A leucine on one of the target's helices lies amid the binding site, with the edge of a strand to one side and the ends of helices and their adjoining loops to the other. The target is a BFN domain-containing protein from a Planctomycetota bacterium, and the binder is a nanobody, numbered sequentially along its chain. All structures and effects here are computed predictions, and real binding may differ.

Target sequence: MSRTLAHVTKLVQVDGHSHQLLHISEVDGERTLEVMIERNALIAIRSALVGEKNTRPITSDLCTSIIHGLNGTVHETEIHHFDNGTYFAELRLSDSSGKAISIDCRPSDAIAVCLQVNAPIYISETVWDKV

Starting nanobody: QVQLVESVGGLVQPGDSLRLSCAASGPNANFYNMAWFRQVPGKEREFVSHINRGGITKYADSVEGRFTISRDSAKRTVYLQMNTLAPEDTAAYYCAAHRRYLDSDGNVKPAESWGQGTLVTVSS

Backbone model:
Amino acid sequence: MSRTLAHVTKLVQVDGHSHQLLHISEVDGERTLEVMIERNALIAIRSALVGEKNTRPITSDLCTSIIHGLNGTVHETEIHHFDNGTYFAELRLSDSSGKAISIDCRPSDAIAVCLQVNAPIYISETVWDKV
Amino acid sequence: QVQLVESVGGLVQPGDSLRLSCAASGPNANFYNMAWFRQVPGKEREFVSHINRGGITKYADSVEGRFTISRDSAKRTVYLQMNTLAPEDTAAYYCAAHRRYLDSDGNVKPAESWGQGTLVTVSS
């Protein structure tokens, strides 16, 4: 069940294409995961990283607001599985009573939420082994 | 880049309170994560408190329960309310701002700015 701490190191916007590129790299290592993401996911991650405001709250802003409005806490995300070209993540949080909750997420959505609240991003060794 | 100006510190007695402010100017000031650090001469700068752009706070163990960080986005100002001050809190206090940006190749880079520092003295 080993995992490594990671961070977003690069966002590549590819003009004329619906899919964009996200680079997630180990904090204390050399390995990099390249994930194809949709344009709206790139916008959400970019906004969270660089602090650009959108005219209206986007979906990741709403997600964070709902969690906090219910007195929940975002703890982390982990990209824990890769199958047939698809990466799987969990968003790990707790409710107002401290009960642990894990939510299946696309990596791009989980990363956008964690960046907004400065929560850590992990990649499992299982995922590293398959890439 | 964002520029940071701390309020004047002061000389206070043990048990007193003091509020520091840090005014931020420049592009996107409200999107920076903000922090306070302090430094006693001859020692390394140490973390005191942090508030991210979403309002989530963190404190060093030595000040938790006594110090409160807050921000007023309309005034572009971050505050450090320091209660129950002790001689051990004597230090130069620095405001810091941190964010990330993308360079022309899409690489994520850090950006940070520091205030000039302000002296807080708690008499022994």
């Amino acid at each position: 069940m080993s995992r490594t701490l990671a961070h977003v190191t690069k966002l590549v916007q590819v003009d004329g294409h619906s899919h964009q590129l996200l680079h997630i790299s180990e904090v204390d290592g050399e390995r990099t995961l390249e994930v194809m993401i949709e344009r709206n996911a790139l916008i959400a991650i970019r906004s969270a990283l660089v602090g650009e405001k959108n005219t209206r709250p986007i979906t990741s802003d709403l997600c964070t607001s709902i969690i906090h409005g219910l007195n929940g806490t975002v703890h982390e995300t982990e990209i824990h599985h890769f199958d047939n070209g698809t990466y799987f993540a969990e968003l790990r949080l707790s409710d107002s009573s401290g009960k642990a909750i894990s939510i299946d997420c696309r990596p791009s959505d989980a990363i956008a939420v964690c960046l907004q609240v400065n929560a850590p991003i992990y990649i499992s060794e299982t995922v590293w082994d398959k890439v | 880049q964002v520029q940071l100006v701390e309020s004047v510190g002061g000389l206070v007695q043990p048990g007193d309170s003091l509020r520091l402010s840090c005014a931020a100017s420049g592009p996107n000031a409200n999107f920076y994560n903000m922090a306070w650090f302090r430094q006693v001469p001859g020692k390394e700068r140490e973390f005191v408190s942090h508030i991210n752009r979403g309002g989530i706070t963190k404190y060093a163990d030595s000040v938790e329960g006594r110090f409160t960080i807050s921000r007023d986005s309309a005034k572009r100002t971050v505050y450090l309310q320091m209660n129950t001050l002790a001689p051990e809190d004597t230090a130069a206090y620095y405001c810091a701002a941190h964010r990330r940006y993308l360079d022309s190749d899409g690489n994520v880079k850090p950006a940070e700015s520091w205030g000039q520092g302000t002296l807080v003295t708690v008499s022994s």

That leucine, the target's Leu49, meets Arg100 and Val108 of the binder's CDR3. Binder Gly106 and Val108 also form backbone hydrogen bonds with the target's strand, at Leu11 and Thr9. In CDR1, Phe31 rests on target Gly51 and Glu52, while in CDR2, Ile56 lies against target His68 and Val117. Each variant makes several swaps in the incumbent, the best design so far, which is initially this starting nanobody.

Following Tyr101→Phe and Asn107→Arg in CDR3, predicted affinity decreases sharply from the incumbent's. Tyr101 only grazes target Val50, and Asn107 lies against target Lys10. The variant has no reliable placement, so its contacts are unknown. Arginine beside lysine may bring charge repulsion, though the lost tyrosine hydroxyl could also matter.

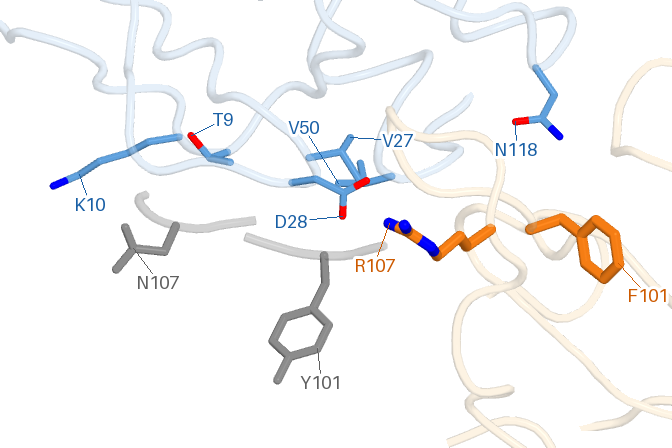
Asn107→Arg and Tyr101→Phe overlaid on the earlier pose near target Thr9, Lys10 and Val50, with old side chains gray, new ones orange and target residues blue. Throughout, dashed lines are the polar contacts of just the one model drawn; the discussion ignores those that don't recur across predictions.

With Asn33→Ser in CDR1 and Ser104→Val in CDR3, computed affinity sinks far below the incumbent's. Neither original residue touches the target consistently, yet the variant finds no dependable pose. The contacts do not explain this.

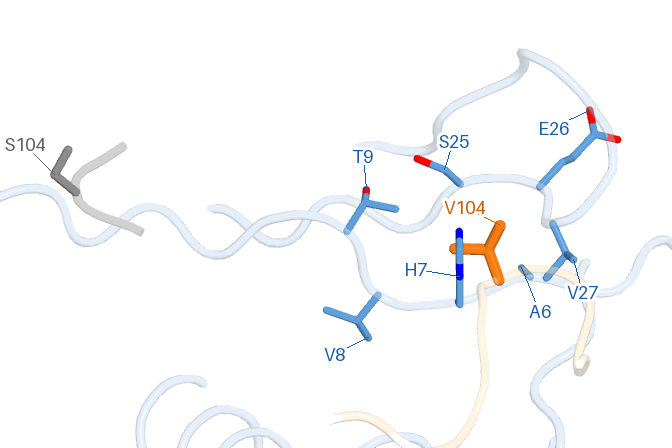
Ser104→Val overlaid on the earlier pose near target His7, Val8 and Thr9.

The Arg99→Lys, Leu102→Lys variant is expected to bind much less avidly than the incumbent. In the incumbent's CDR3, Arg99 hydrogen bonds to the backbone of target Val50, and Leu102 nestles against target Leu11 and Arg46. No convincing complex emerges after the swaps. Lysine at 102 would put a positive charge beside a leucine and an arginine, plausibly suiting neither.

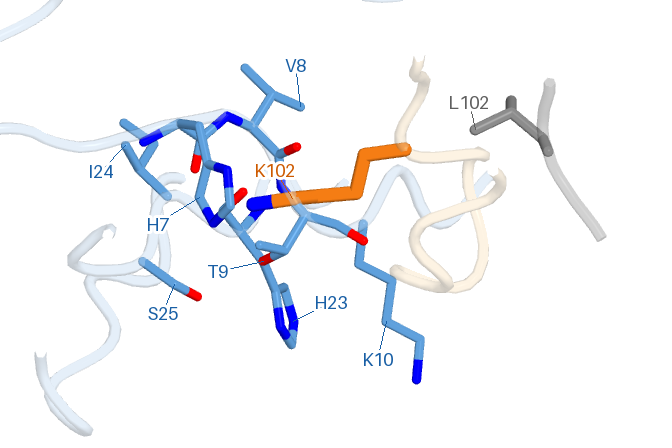
Leu102→Lys overlaid on the earlier pose near target Val8, Thr9 and Lys10.

The Asn33→Leu, Arg53→Asn variant is predicted to gain affinity, and it becomes the incumbent. In CDR2, Arg53 bonds to the backbone of target Ala48 and touches Gly51; the shorter Asn53 bonds instead to the target's Gln116 backbone. Leu33 makes no lasting contact. The binder shifts, bringing its Asn30 onto target Gly51 and its Asn52 onto target Asn118. It gives up the contacts of Ile56, Arg99 and Leu102 with target Val117, Val50 and Leu11, respectively. The gain may reflect this new seating as a whole.

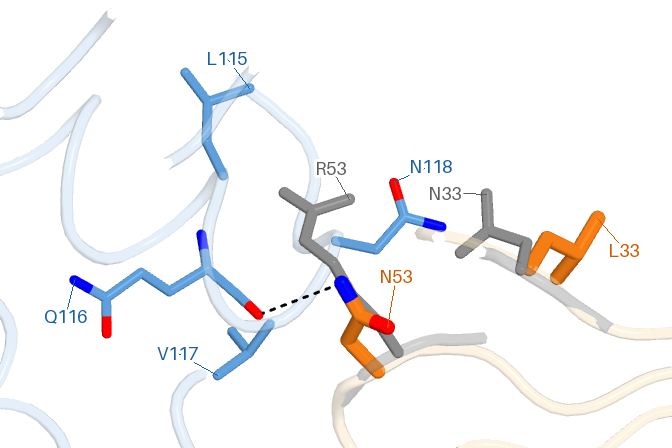
Arg53→Asn and Asn33→Leu near target Leu115, Gln116, Val117 and Asn118, with the old binder overlaid on the new pose.

Modelled binding improves after Asn28→Tyr, Ile56→Ser and Asn107→Tyr, and all three are carried forward. In CDR1, Asn28 has no regular partner, whereas Tyr28 reaches target Glu52, resting against it and forming a hydrogen bond. Tyr107 keeps the contact with target Lys10, whose long hydrocarbon stem can suit an aromatic ring. Position 56 is free of the target before and after, and binder Leu102 regains target Leu11. Either tyrosine could contribute.

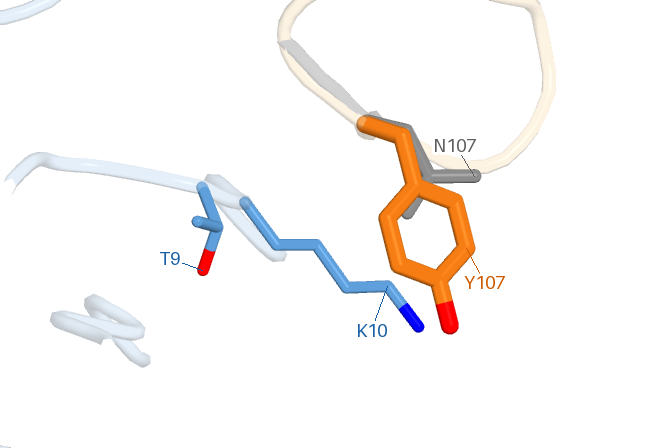
Asn107→Tyr beside target Thr9 and Lys10.

The expected effect on affinity of Tyr28→Trp, Asn52→Tyr, Asn53→Thr and Tyr107→Ala is detrimental. Trp28 trades the bond to target Glu52 for contact with Gly51 and Lys53. Tyr52 leaves target Asn118; Thr53 touches it instead, but lacks Asn53's bonds to the target backbone, which by now involve Leu115 and Gln116. Ala107 merely brushes target Thr9 and Lys10, and binder Leu102 slips off target Leu11. Lost hydrogen bonds and thinner packing probably share the blame.

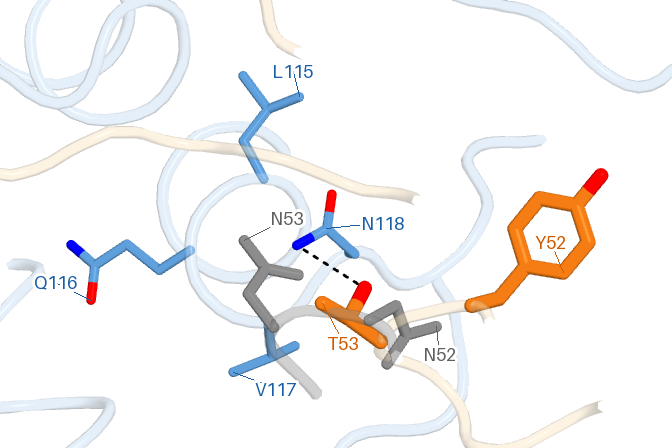
Asn53→Thr and Asn52→Tyr near target Leu115, Gln116, Val117 and Asn118.

Following Tyr28→Asp and Leu102→Val, predicted affinity is roughly maintained, and the incumbent stays. Asp28 loses hold of target Glu52, a fellow acid. The shorter Val102 still meets target Arg46 but no longer Leu11. Binder Asn30 gains a bond to the backbone of target Ala48, which may compensate, or the lost contacts may simply be worth little.

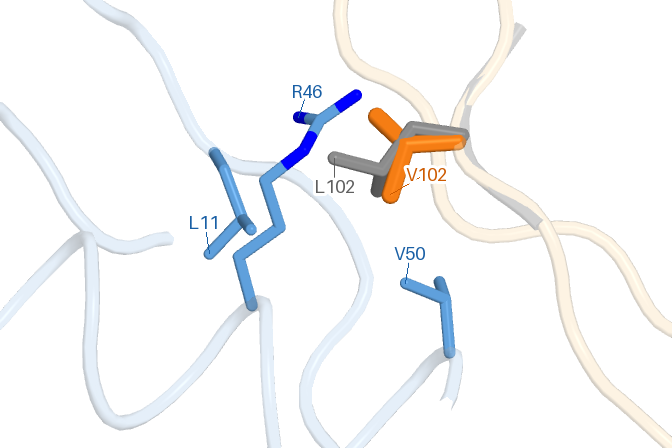
Leu102→Val near target Leu11, Arg46 and Val50.

With Gly54→Tyr in CDR2 and Leu102→Tyr, computed affinity drops far below the incumbent's. Gly54 skims target Val117 and Asn118, while Leu102 fits against target Leu11 and Arg46. The variant cannot be placed with confidence. A large ring could crowd either spot, and replacing glycine also restricts how a loop can turn.

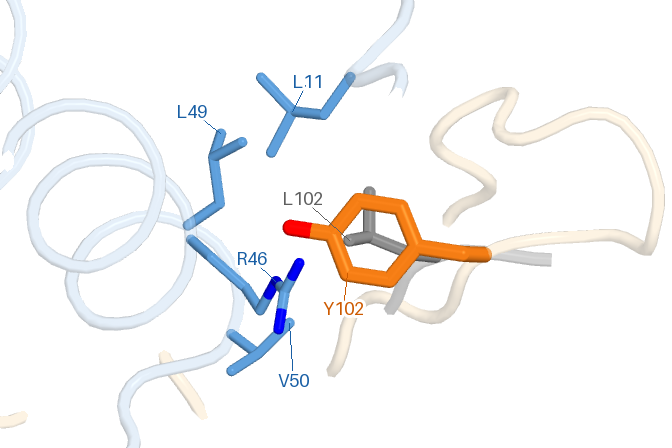
Leu102→Tyr near target Leu11, Arg46, Leu49 and Val50.

The variant with Asn52→Ser, Tyr101→Trp, Asp105→Glu and Glu112→Asp is predicted to bind more avidly, and it takes over as incumbent. Where Asn52 leans on target Asn118, Ser52 bonds to the target's Gln116 backbone and touches Val117. In CDR3, Trp101 and Glu105 remain marginal, and position 112 stays unengaged.

The pose shifts again: binder Gly54 forms a backbone bond with target Gln116, Ser56 meets target Val117, and Leu33 meets target Asn118. Packing of binder Tyr28 on target Glu52, and of Leu102 on target Leu11, is lost. The small serine may let CDR2 settle closer to the helix end, where backbone carbonyls are typically free to accept hydrogen bonds.

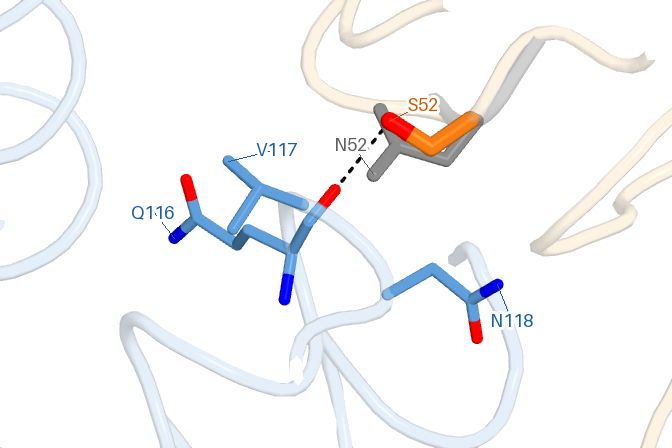
Asn52→Ser beside target Gln116, Val117 and Asn118, with the old binder overlaid on the new pose.

The Arg99→Gln, Pro110→Glu variant is expected to gain affinity, and both swaps are kept. Neither CDR3 position holds a steady contact before or after. Elsewhere, Tyr32 of CDR1 settles on target Leu115 and hydrogen bonds to its backbone and to Asn118, while binder Arg100 loses a bond to the target's Leu49 backbone. The effect seems indirect, perhaps through a change in how CDR3 sits beside CDR1.

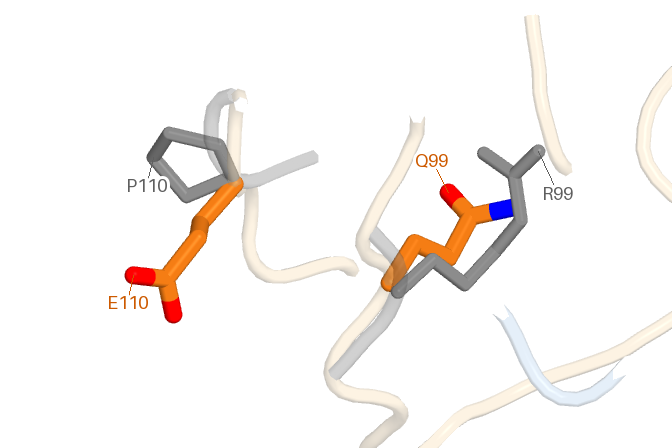
Arg99→Gln and Pro110→Glu, with no target residue near enough to be drawn.

Predicted binding deteriorates severely after Asn53→Glu, Trp101→Met and Val108→Asp. In the incumbent, Asn53 now bonds to the backbone of target Ala48 and touches Gly51, and Trp101 hardly reaches target Val50. Val108 lies against target Val8, Thr9 and Leu49 while pairing with the strand. The variant has no trustworthy pose. Aspartate would bury a charge in that largely nonpolar patch, and glutamate cannot replace asparagine as a hydrogen bond donor.

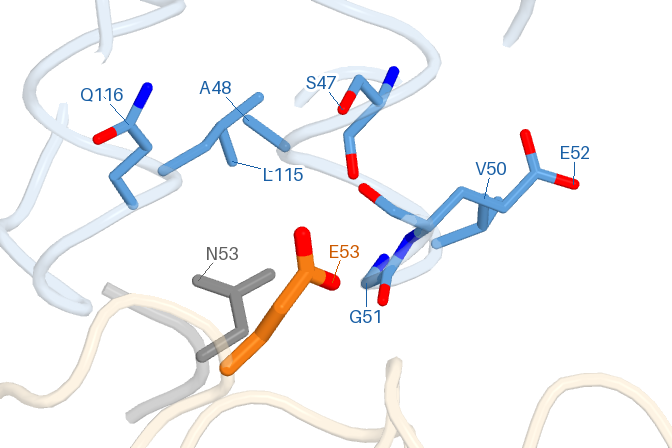
Asn53→Glu overlaid on the earlier pose near target Ala48, Gly51 and Glu52.

The expected effect on affinity of Asn30→Asp and Arg100→Trp is strongly detrimental. Asn30 sits against target Gly51 and Glu52, and Arg100 against target Leu49; the variant settles into no clear pose. Aspartate may be repelled by Glu52, and a rigid tryptophan may not fit where a flexible arginine does.

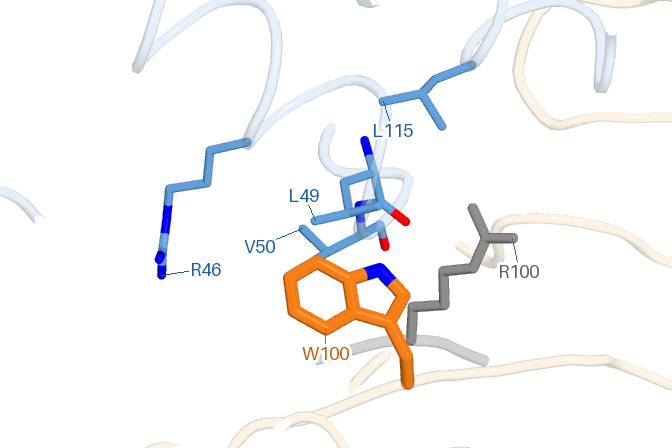
Arg100→Trp overlaid on the earlier pose near target Arg46, Leu49, Val50 and Leu115.

Following Tyr32→Asp and Ser52→Val, predicted affinity decreases steeply. Tyr32 spans target Leu49, Leu115 and Asn118, but Asp32 only grazes Ala48 and Leu49 and makes none of the tyrosine's hydrogen bonds. Val52 still touches target Val117 but has no hydroxyl, and the bond to Gln116 disappears. Binder Leu33 also leaves target Asn118. Arg100 recovers its bond to the target's Leu49 backbone, apparently too little to compensate.

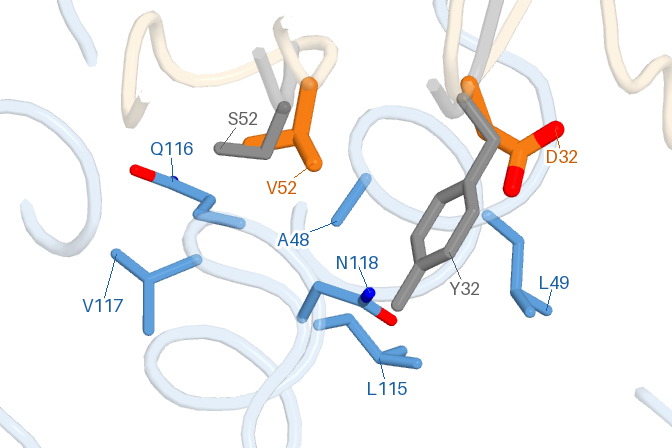
Tyr32→Asp and Ser52→Val near target Leu49, Leu115, Gln116 and Asn118.

With Ser52→Gly and Ser56→Lys, modelled affinity falls well below the incumbent's. Both serines touch target Val117, and Ser52 bonds to the Gln116 backbone; neither replacement keeps a stable contact. Binder Gly54, Tyr32 and Leu33 also lose their respective contacts with target Gln116, Leu115 and Asn118. This spreading loss suggests that CDR1 and CDR2 support each other here.

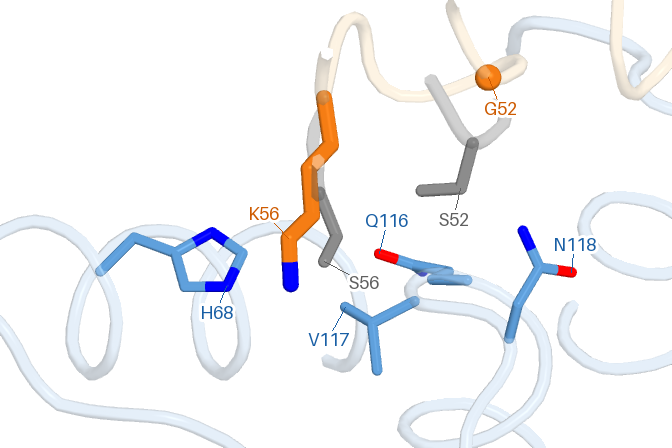
Ser56→Lys and Ser52→Gly near target His68, Gln116, Val117 and Asn118.

The Asn53→Phe, Trp101→Ile, Val108→Tyr variant is expected to bind far less avidly than the incumbent. The binder moves: Phe53 leaves target Ala48 and Gly51 for His17, and Ile101 leaves the fringe of target Val50 for Lys10. Tyr108 meets target Arg46, abandoning valine's nonpolar patch and strand bond. Binder Tyr32 loses its bonds to target Leu115 and Asn118. The new rings may be too bulky for the previous seating.

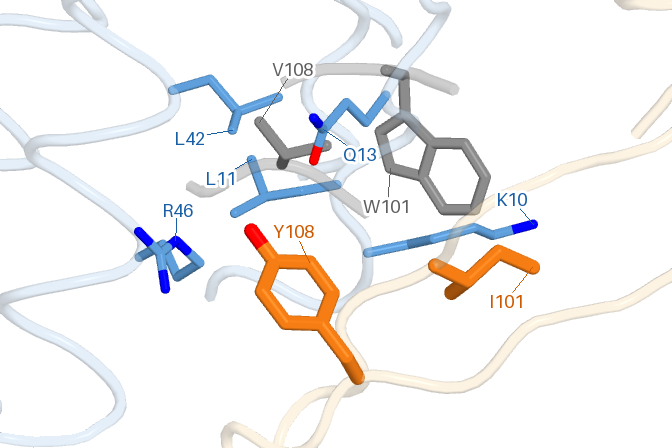
Val108→Tyr and Trp101→Ile near target Lys10, Leu11 and Arg46, with the old binder overlaid on the new pose.

The Leu33→Ile, Gly106→Arg variant is predicted to lose much of its affinity. Leu33 rests on target Asn118, and Gly106 pairs backbone to backbone with target Leu11. No credible pose remains. Glycine may permit a turn or close approach that arginine prevents, although isoleucine's different branching cannot be excluded as a cause.

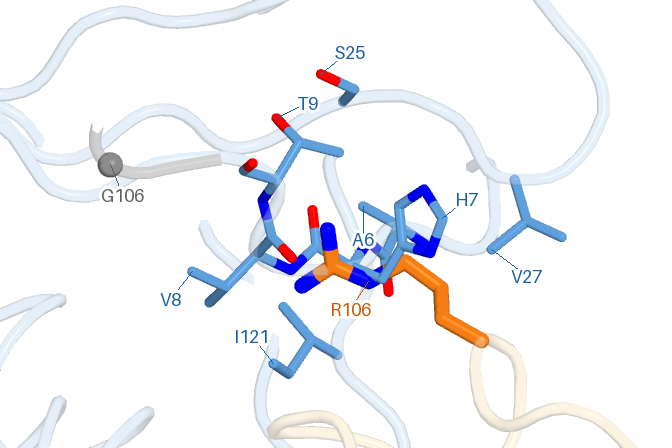
Gly106→Arg overlaid on the earlier pose near target His7, Val8 and Thr9.

Modelled binding deteriorates greatly after Leu33→Tyr, Ser52→Asp, Glu105→Ser and Gly106→Leu. Glu105 has only a glancing contact with target Lys10, but the other swaps alter the residues holding target Asn118, Gln116 and Leu11. The variant's placement is too uncertain to read. Aspartate would probably be unwelcome near backbone carbonyls, and Gly106 again acquires a side chain, but no single cause is isolated.

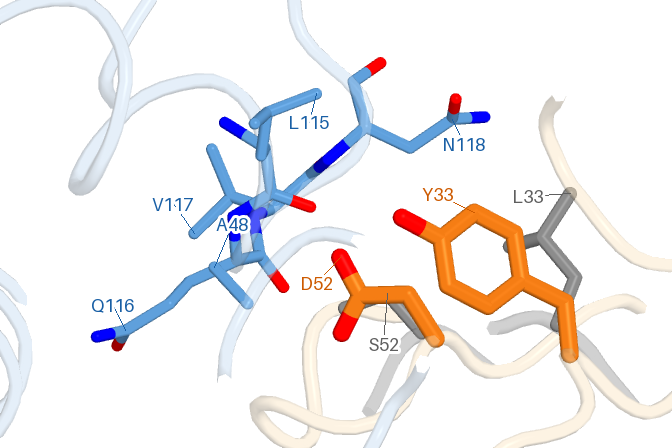
Leu33→Tyr and Ser52→Asp overlaid on the earlier pose near target Leu115, Gln116, Val117 and Asn118.

The best design overall is the incumbent established by Arg99→Gln and Pro110→Glu. It also carries Asn28→Tyr, Asn33→Leu, Asn52→Ser, Arg53→Asn, Ile56→Ser, Tyr101→Trp, Asp105→Glu, Asn107→Tyr and Glu112→Asp. It is predicted to bind far better than the starting nanobody, though confidence in its interface is only moderate.

Final nanobody: QVQLVESVGGLVQPGDSLRLSCAASGPYANFYLMAWFRQVPGKEREFVSHISNGGSTKYADSVEGRFTISRDSAKRTVYLQMNTLAPEDTAAYYCAAHQRWLDSEGYVKEADSWGQGTLVTVSS

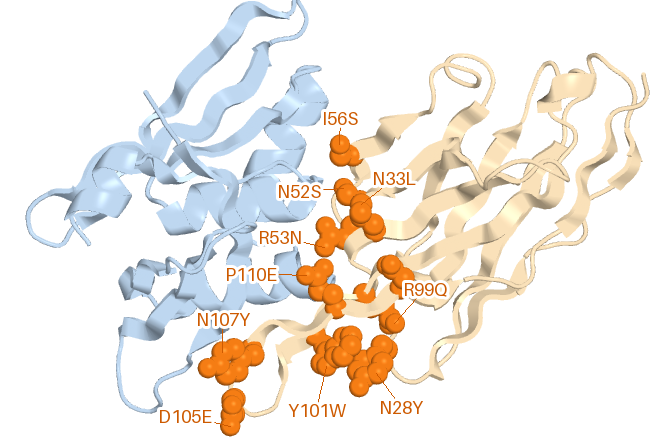
The whole final complex, with the target pale blue, the binder pale orange and side chains that differ from the start as orange spheres.

The predictions favor a binder that grips both sides of target Leu49, though the combined swaps make each preference an inference. Along the target's strand, they favor backbone pairing through Gly106 and Val108, with the compact valine covering target Val8 and Leu49. Tyr107 suits target Lys10, a medium aliphatic residue at 102 suits target Arg46 and its surroundings, and Arg100 lies on Leu49 itself.

From target Leu115 to Asn118, they favor the ring and hydroxyl of Tyr32, Leu33 beside it, and a close-fitting CDR2 with Ser52, Gly54 and Ser56. Neutral amides at binder positions 30 and 53 suit the target's stretch from Ala48 to Glu52. The predictions disfavor bulk in place of Gly54 or Gly106, large rings at 53, 100, 102 or 108, acids at 30, 32, 52, 53 or 108, and positive charges at 56, 102 or 107.